Side-chain swaps in a minibinder against the head-tail adaptor protein

The target is the head-tail adaptor protein: MNTRKMTERITFFSKTGKQNEDGETIEPISTDVYSCWAEVSGMTVRDFKTLSGLETGKDTKVFVIRYHPKPPFDNSMYIRFRGTDYKITEIHVDHADKEYISVKAITI

The starting binder is: GPTLAELKQRVDQVFDDYLRKVREAEARGAGNAELREIRYGMYDAVDALAEQAANEREKEEVFARLKGRFFAQ

All structures and binding outcomes here are predictions from modelled target–binder complexes, and none is measured.

1. The swap L66I, in helix 3 of the binder, leaves computed binding about level, and the starting design remains the parent, the best design so far on which each variant is built. Isoleucine rests against target W37 as leucine does. Binder K67 and F70 gain contact with that ring, while binder R39 loses its hydrogen bonds to the target backbone, changes that may offset each other.

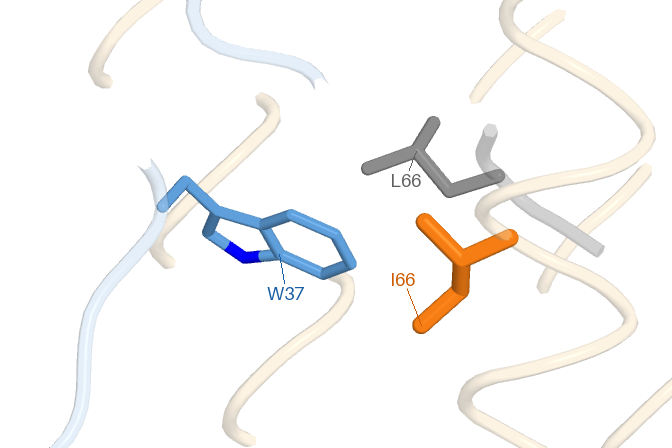
L66I beside target W37, with the old side chain in gray, the new one in orange and the target in blue. Each close-up shows one of several predicted models, with close polar atoms joined by dashes; the text counts only contacts that most of the models share.

2. With Y43M, in helix 2, computed binding goes down. The tyrosine lies against target M6 and W37 and hydrogen-bonds to the M6 backbone. Methionine, which has no hydroxyl, keeps only the W37 contact, and binder R39 also loses part of its hold on target T3 and K5.

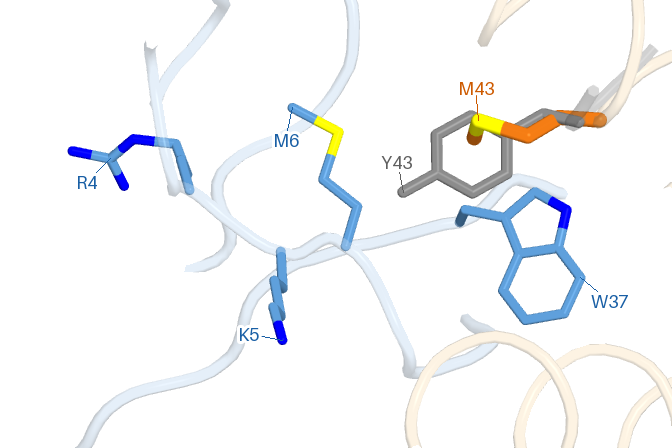
Y43M with target R4, K5, M6 and W37.

3. D44P, in helix 2, brings a predicted loss. Aspartate forms a salt bridge with target R66, which proline hardly reaches. The missing charge is a likely cause, and proline, having no backbone NH, may also disturb the helix.

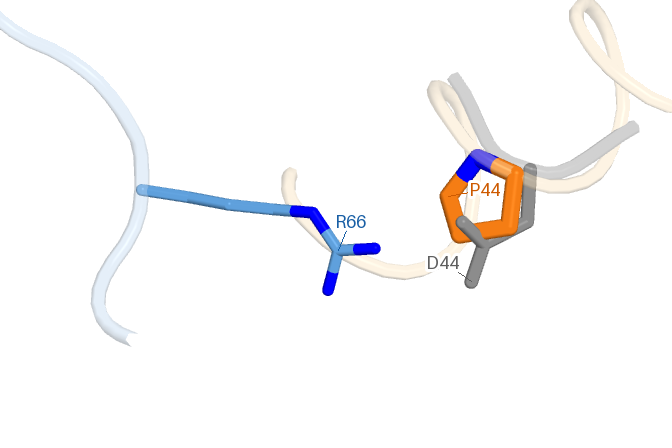
D44P with target R66.

4. The Y43L variant ranks worse than the parent. Like methionine, leucine touches target W37 but gives up both the packing and the backbone hydrogen bond at target M6. Together these variants suggest that hydrophobic contact with the tryptophan is only part of what tyrosine supplies.

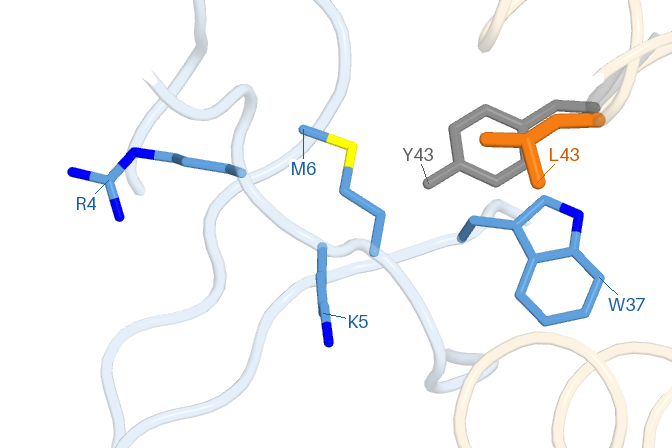
Y43L with target R4, K5, M6 and W37.

5. Y40R, in helix 2, makes the modelled interaction much weaker. The parent's tyrosine lies against target R66 and hydrogen-bonds to the backbone of target E99. The variant cannot be placed reliably on the target, so its contacts are unknown, though a positive charge beside R66 would plausibly be repelled.

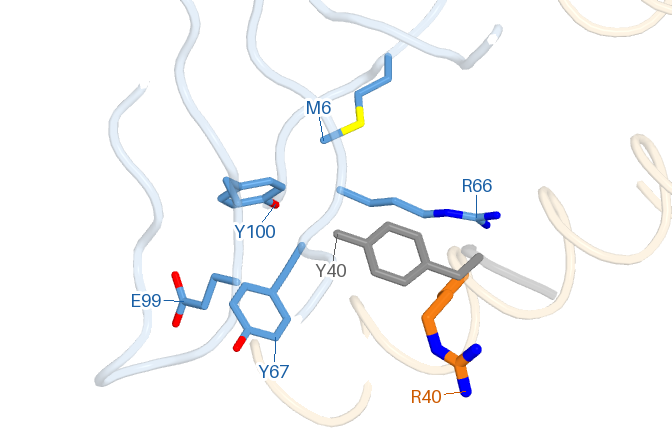
Y40R among target M6, R66, Y67, E99 and Y100.

6. Combining R39Y, F63D and Q73Y gives a large predicted loss. In the parent, R39 of helix 2 hydrogen-bonds to target T3 and R4, F63 of helix 3 covers target R9 and W37, and the terminal Q73 only grazes target K5. No dependable complex emerges for the variant, and the loss cannot be assigned to any one swap.

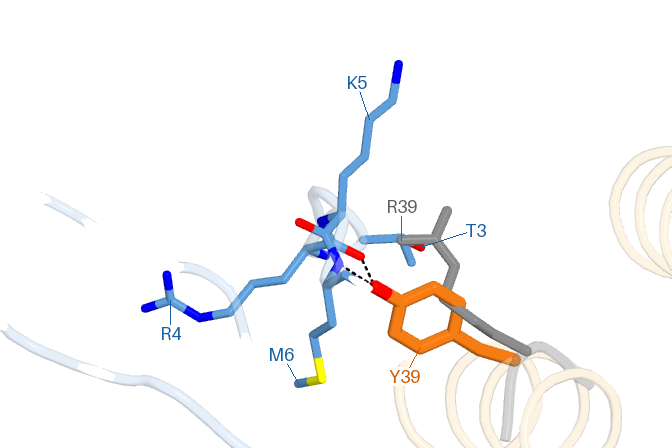
R39Y with target T3, R4, K5 and M6.

7. With L66Y, computed binding falls sharply. Leucine sits against target W37, whereas the tyrosine variant has no trustworthy binding arrangement. Since isoleucine is tolerated here, the larger, more polar ring probably does not fit the space beside the tryptophan.

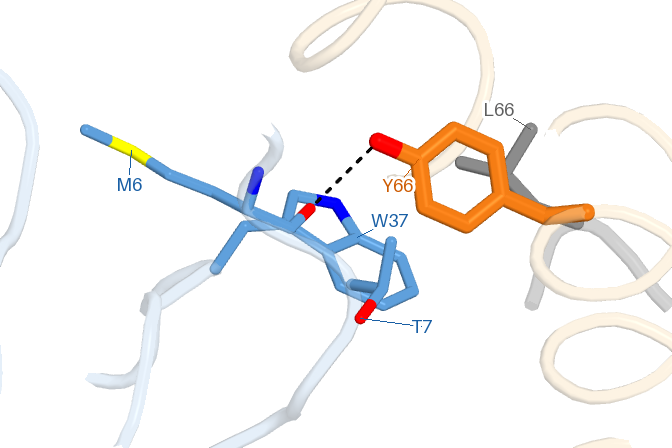
L66Y near target M6, T7 and W37.

8. Under F63E the modelled interface deteriorates. Glutamate keeps the contacts with target R9 and W37 and even adds a salt bridge to R9. Elsewhere, binder R36 gains a hydrogen bond to the backbone of target K98, but binder R39 loses its backbone bonds to target T3 and R4 and its contact with K5. The new ion pair may not repay those losses and the cost of partly burying a charge.

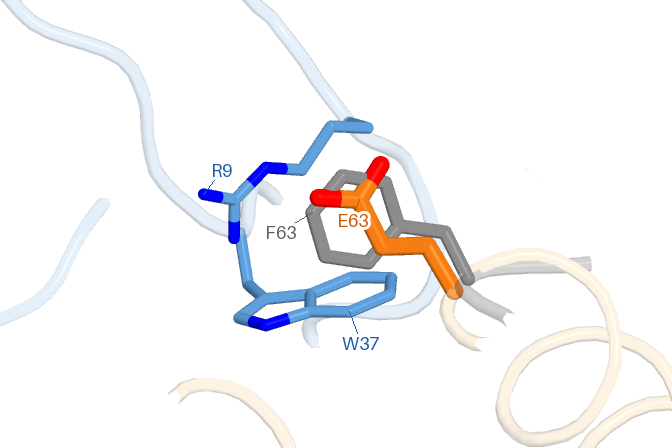
F63E against target R9 and W37.

9. With D44E, computed binding goes up, and this variant becomes the parent. The salt bridge to target R66 persists, and binder N32 gains contact with target T3. Glutamate's extra methylene may let the charges meet more comfortably, although the contacts show little difference at the site itself.

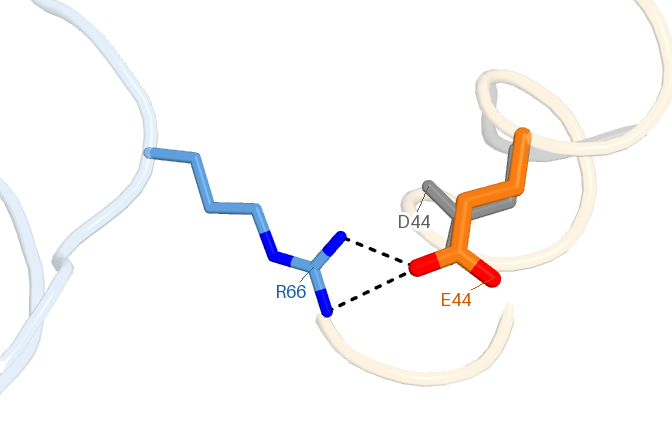
D44E with target R66.

10. The variant carrying D47Y, F63Y and K67R ranks far worse. In the parent, D47 of helix 2 pairs with target R9 and hydrogen-bonds to target W37, and F63 lies against both. Binder K67, in helix 3, pairs with target E8 while sitting near the like charge of target R82. The variant's placement is too uncertain to interpret. Losing the aspartate is a plausible cause, but no swap is isolated.

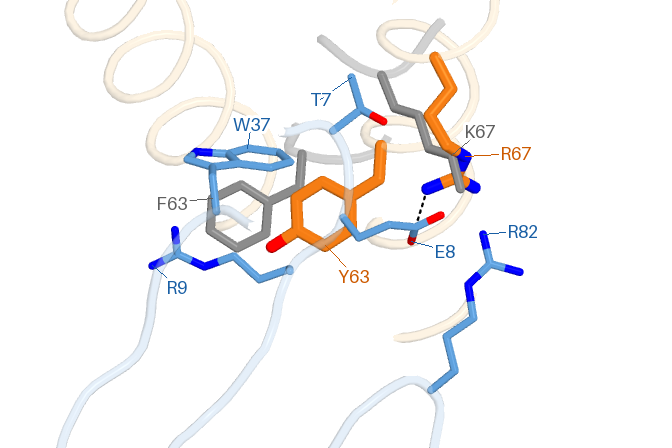
K67R and F63Y with target T7, E8, R9, W37 and R82.

11. Together, R39Q, E44D and F70I give a predicted gain and are all carried forward, returning position 44 to aspartate. Glutamine keeps the hydrogen bond to the backbone of target R4, aspartate keeps the bridge to target R66, and isoleucine, in helix 3, touches target K5 and T7 as phenylalanine does. Binder K67 and F71 also settle against T7. Removing a positive charge near target R4 and K5 may help, but the credit belongs to the set.

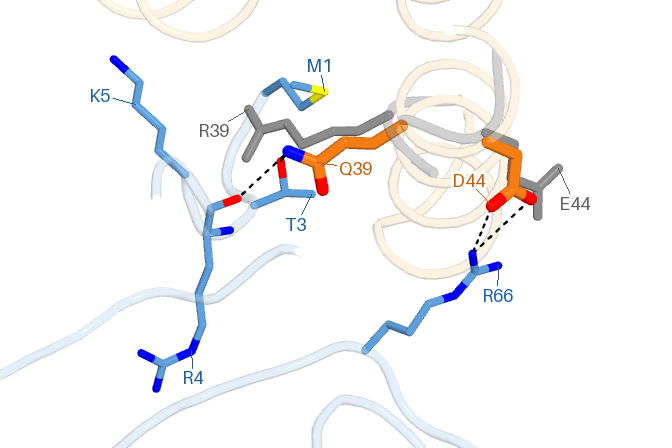
R39Q and E44D with target M1, T3, R4, K5 and R66.

12. R36Y, in helix 2, strengthens the modelled interaction and joins the parent. Both side chains lie against target T3, E99 and Y100, but tyrosine exchanges the salt bridge with E99 for a hydrogen bond to the backbone of target R4. Binder Y40 gains contact with target M6, while binder L35 leaves target M1. A rigid ring with a polar tip seems to suit this site better than a flexible cation.

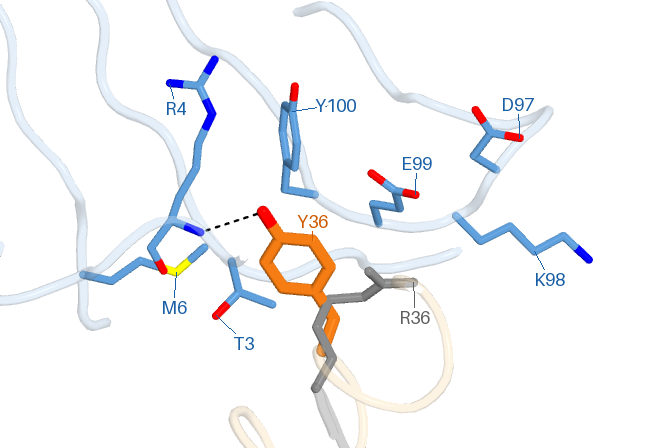
R36Y among target T3, R4, M6, D97, K98, E99 and Y100.

13. With A33G, Y36F and Y40V, all in helix 2, the modelled interface deteriorates badly. Position 33 makes only marginal contact either way. Phenylalanine stays on target E99 and Y100 but loses T3 and the R4 backbone bond. Valine scarcely reaches target R66 and loses both M6 and the E99 backbone bond. Either tyrosine could account for the result, and glycine may also loosen the helix.

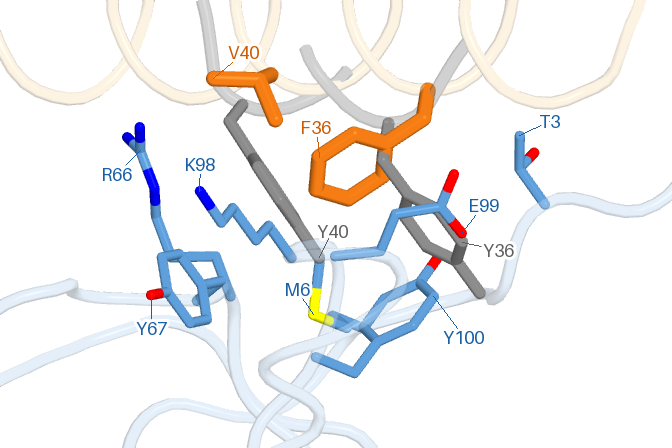
Y36F and Y40V with target T3, M6, R66, Y67, K98, E99 and Y100.

14. Y40F alone produces a large predicted loss. The ring still rests on target M6 and R66, but the hydrogen bond to the target E99 backbone disappears, as does the bond from binder Y36 to target R4. Only a hydroxyl has been removed, which suggests that this group anchors Y40 and helps to position its neighbour one helical turn away.

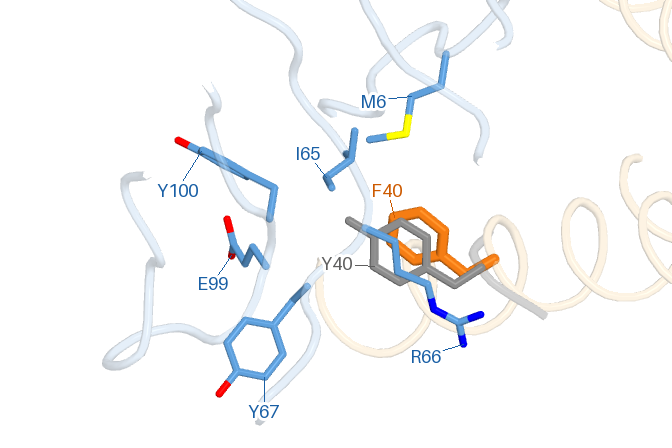
Y40F among target M6, I65, R66, Y67, E99 and Y100.

15. The K67L variant ranks about the same, and the parent keeps its lysine. In this parent the lysine lies against target T7, without the earlier salt bridge to E8. Leucine preserves that contact and adds one with target W37, so the charge appears dispensable and the extra packing of little value.

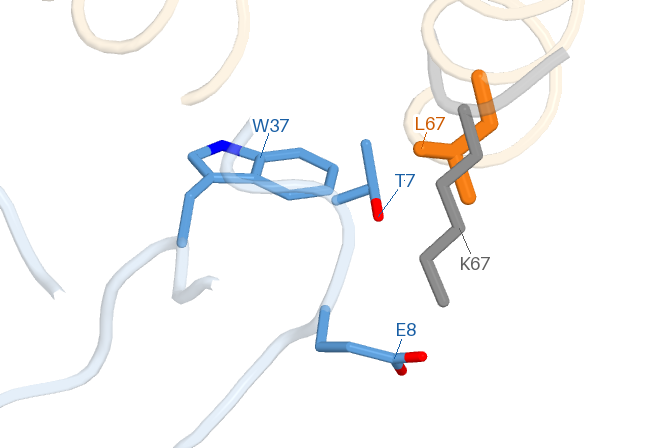
K67L near target T7, E8 and W37.

16. After Y36Q, computed binding drops steeply. Glutamine hydrogen-bonds to target Y100 and the E99 backbone, but it lacks the ring's packing on target T3, E99 and Y100 and its bond to R4. Binder Y40 also loses contact with target M6. New polar contacts apparently cannot replace a side chain that fills the space between these target loops.

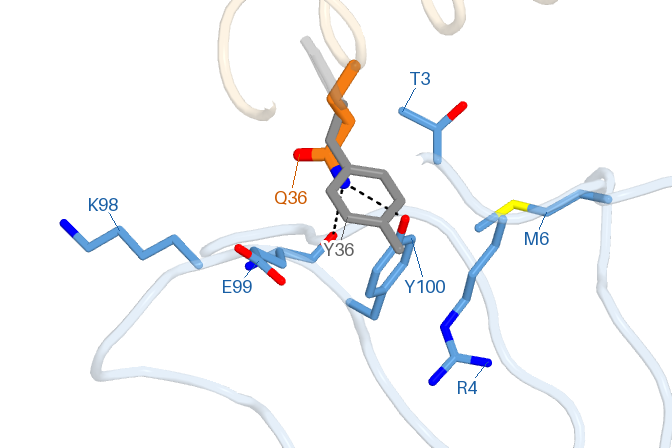
Y36Q among target T3, R4, M6, K98, E99 and Y100.

17. V22M, in helix 1, leaves the modelled interaction essentially unchanged and is not kept. Either side chain touches target M1, although binder Y18 loses its packing on that residue and binder E26 its hydrogen bond. Those contacts at the tip of the target chain may contribute little.

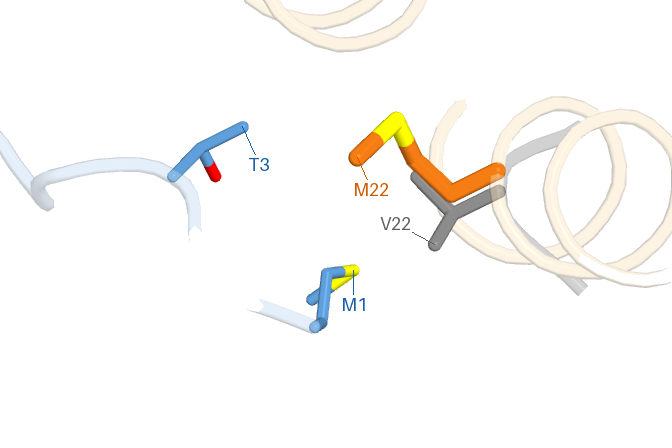
V22M with target M1 and T3.

18. I70A weakens the modelled interaction. Isoleucine sits against target T7, whereas alanine only brushes it. Phenylalanine also reaches T7 in earlier parents, so the position seems to need hydrophobic bulk to span the gap.

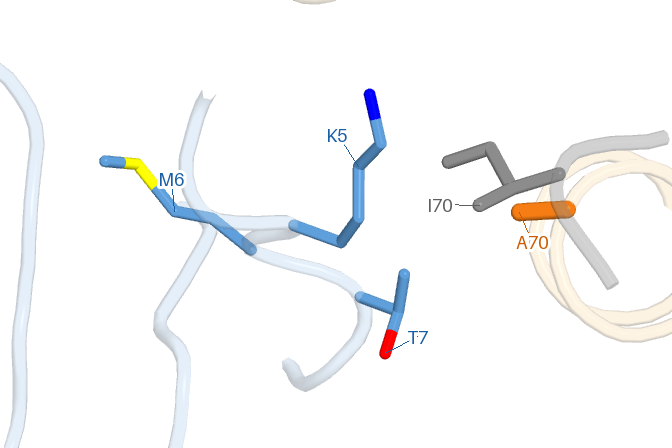
I70A near target K5, M6 and T7.

19. The combination of N32E, Y40W and D44I, all in helix 2, ranks far worse. Binder N32 is only in glancing contact with target E99, but the other swaps remove the hydroxyl that bonds to the E99 backbone and the acid that pairs with target R66. With no reliable model of this complex, their separate effects remain unresolved.

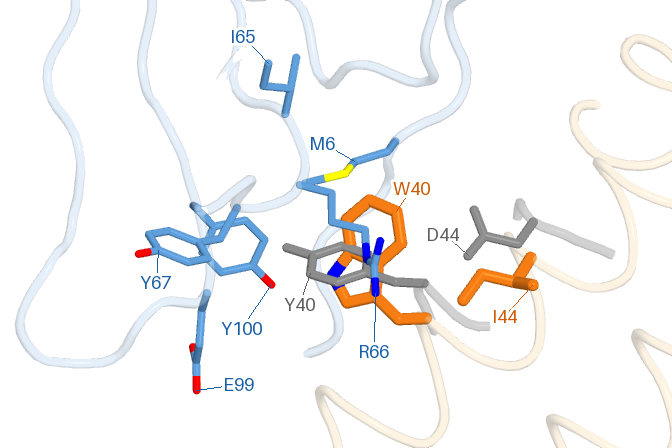
Y40W and D44I with target M6, I65, R66, Y67, E99 and Y100.

The best design overall is variant 12, which differs from the start by R36Y, R39Q and F70I. It ranks far better than the start in predicted binding, and its interface is modelled with confidence.

Its sequence is: GPTLAELKQRVDQVFDDYLRKVREAEARGAGNAELYEIQYGMYDAVDALAEQAANEREKEEVFARLKGRIFAQ

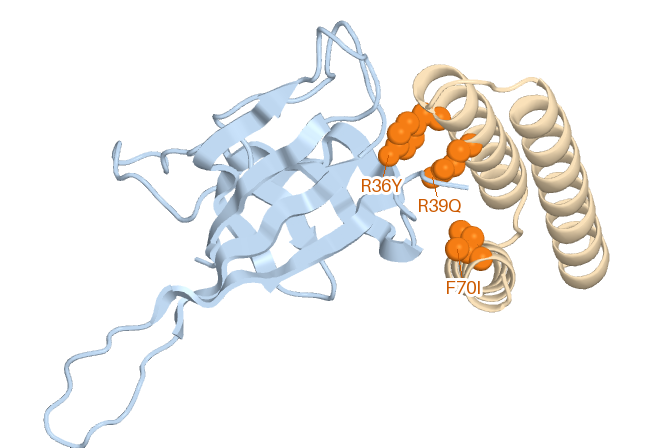
The whole final complex, with the target in pale blue, the binder in pale orange and the side chains that differ from the start as orange spheres.

The predictions favor a binder whose helix 2 presents tyrosines at 36, 40 and 43, each combining ring packing with a hydrogen bond to the target backbone, at R4, E99 and M6 respectively. The evidence for the hydroxyl itself is clearest at 40. They also favor an acid at 44 facing target R66, with glutamate ahead in the direct comparison, though the best design has aspartate. That design retains D47 against target R9 and W37 and has a neutral glutamine at 39, neither of which is tested alone.

On helix 3, the predictions favor hydrophobic side chains of fitting size: phenylalanine at 63 and leucine or isoleucine at 66 against target W37, and a residue such as isoleucine at 70 against target T7. Binder positions 22 and 67 appear more forgiving. The changes to avoid are replacing the interface tyrosines, even with residues that offer new hydrogen bonds, and placing proline at 44, an acid at 63, a bulky ring at 66 or a very small side chain at 70.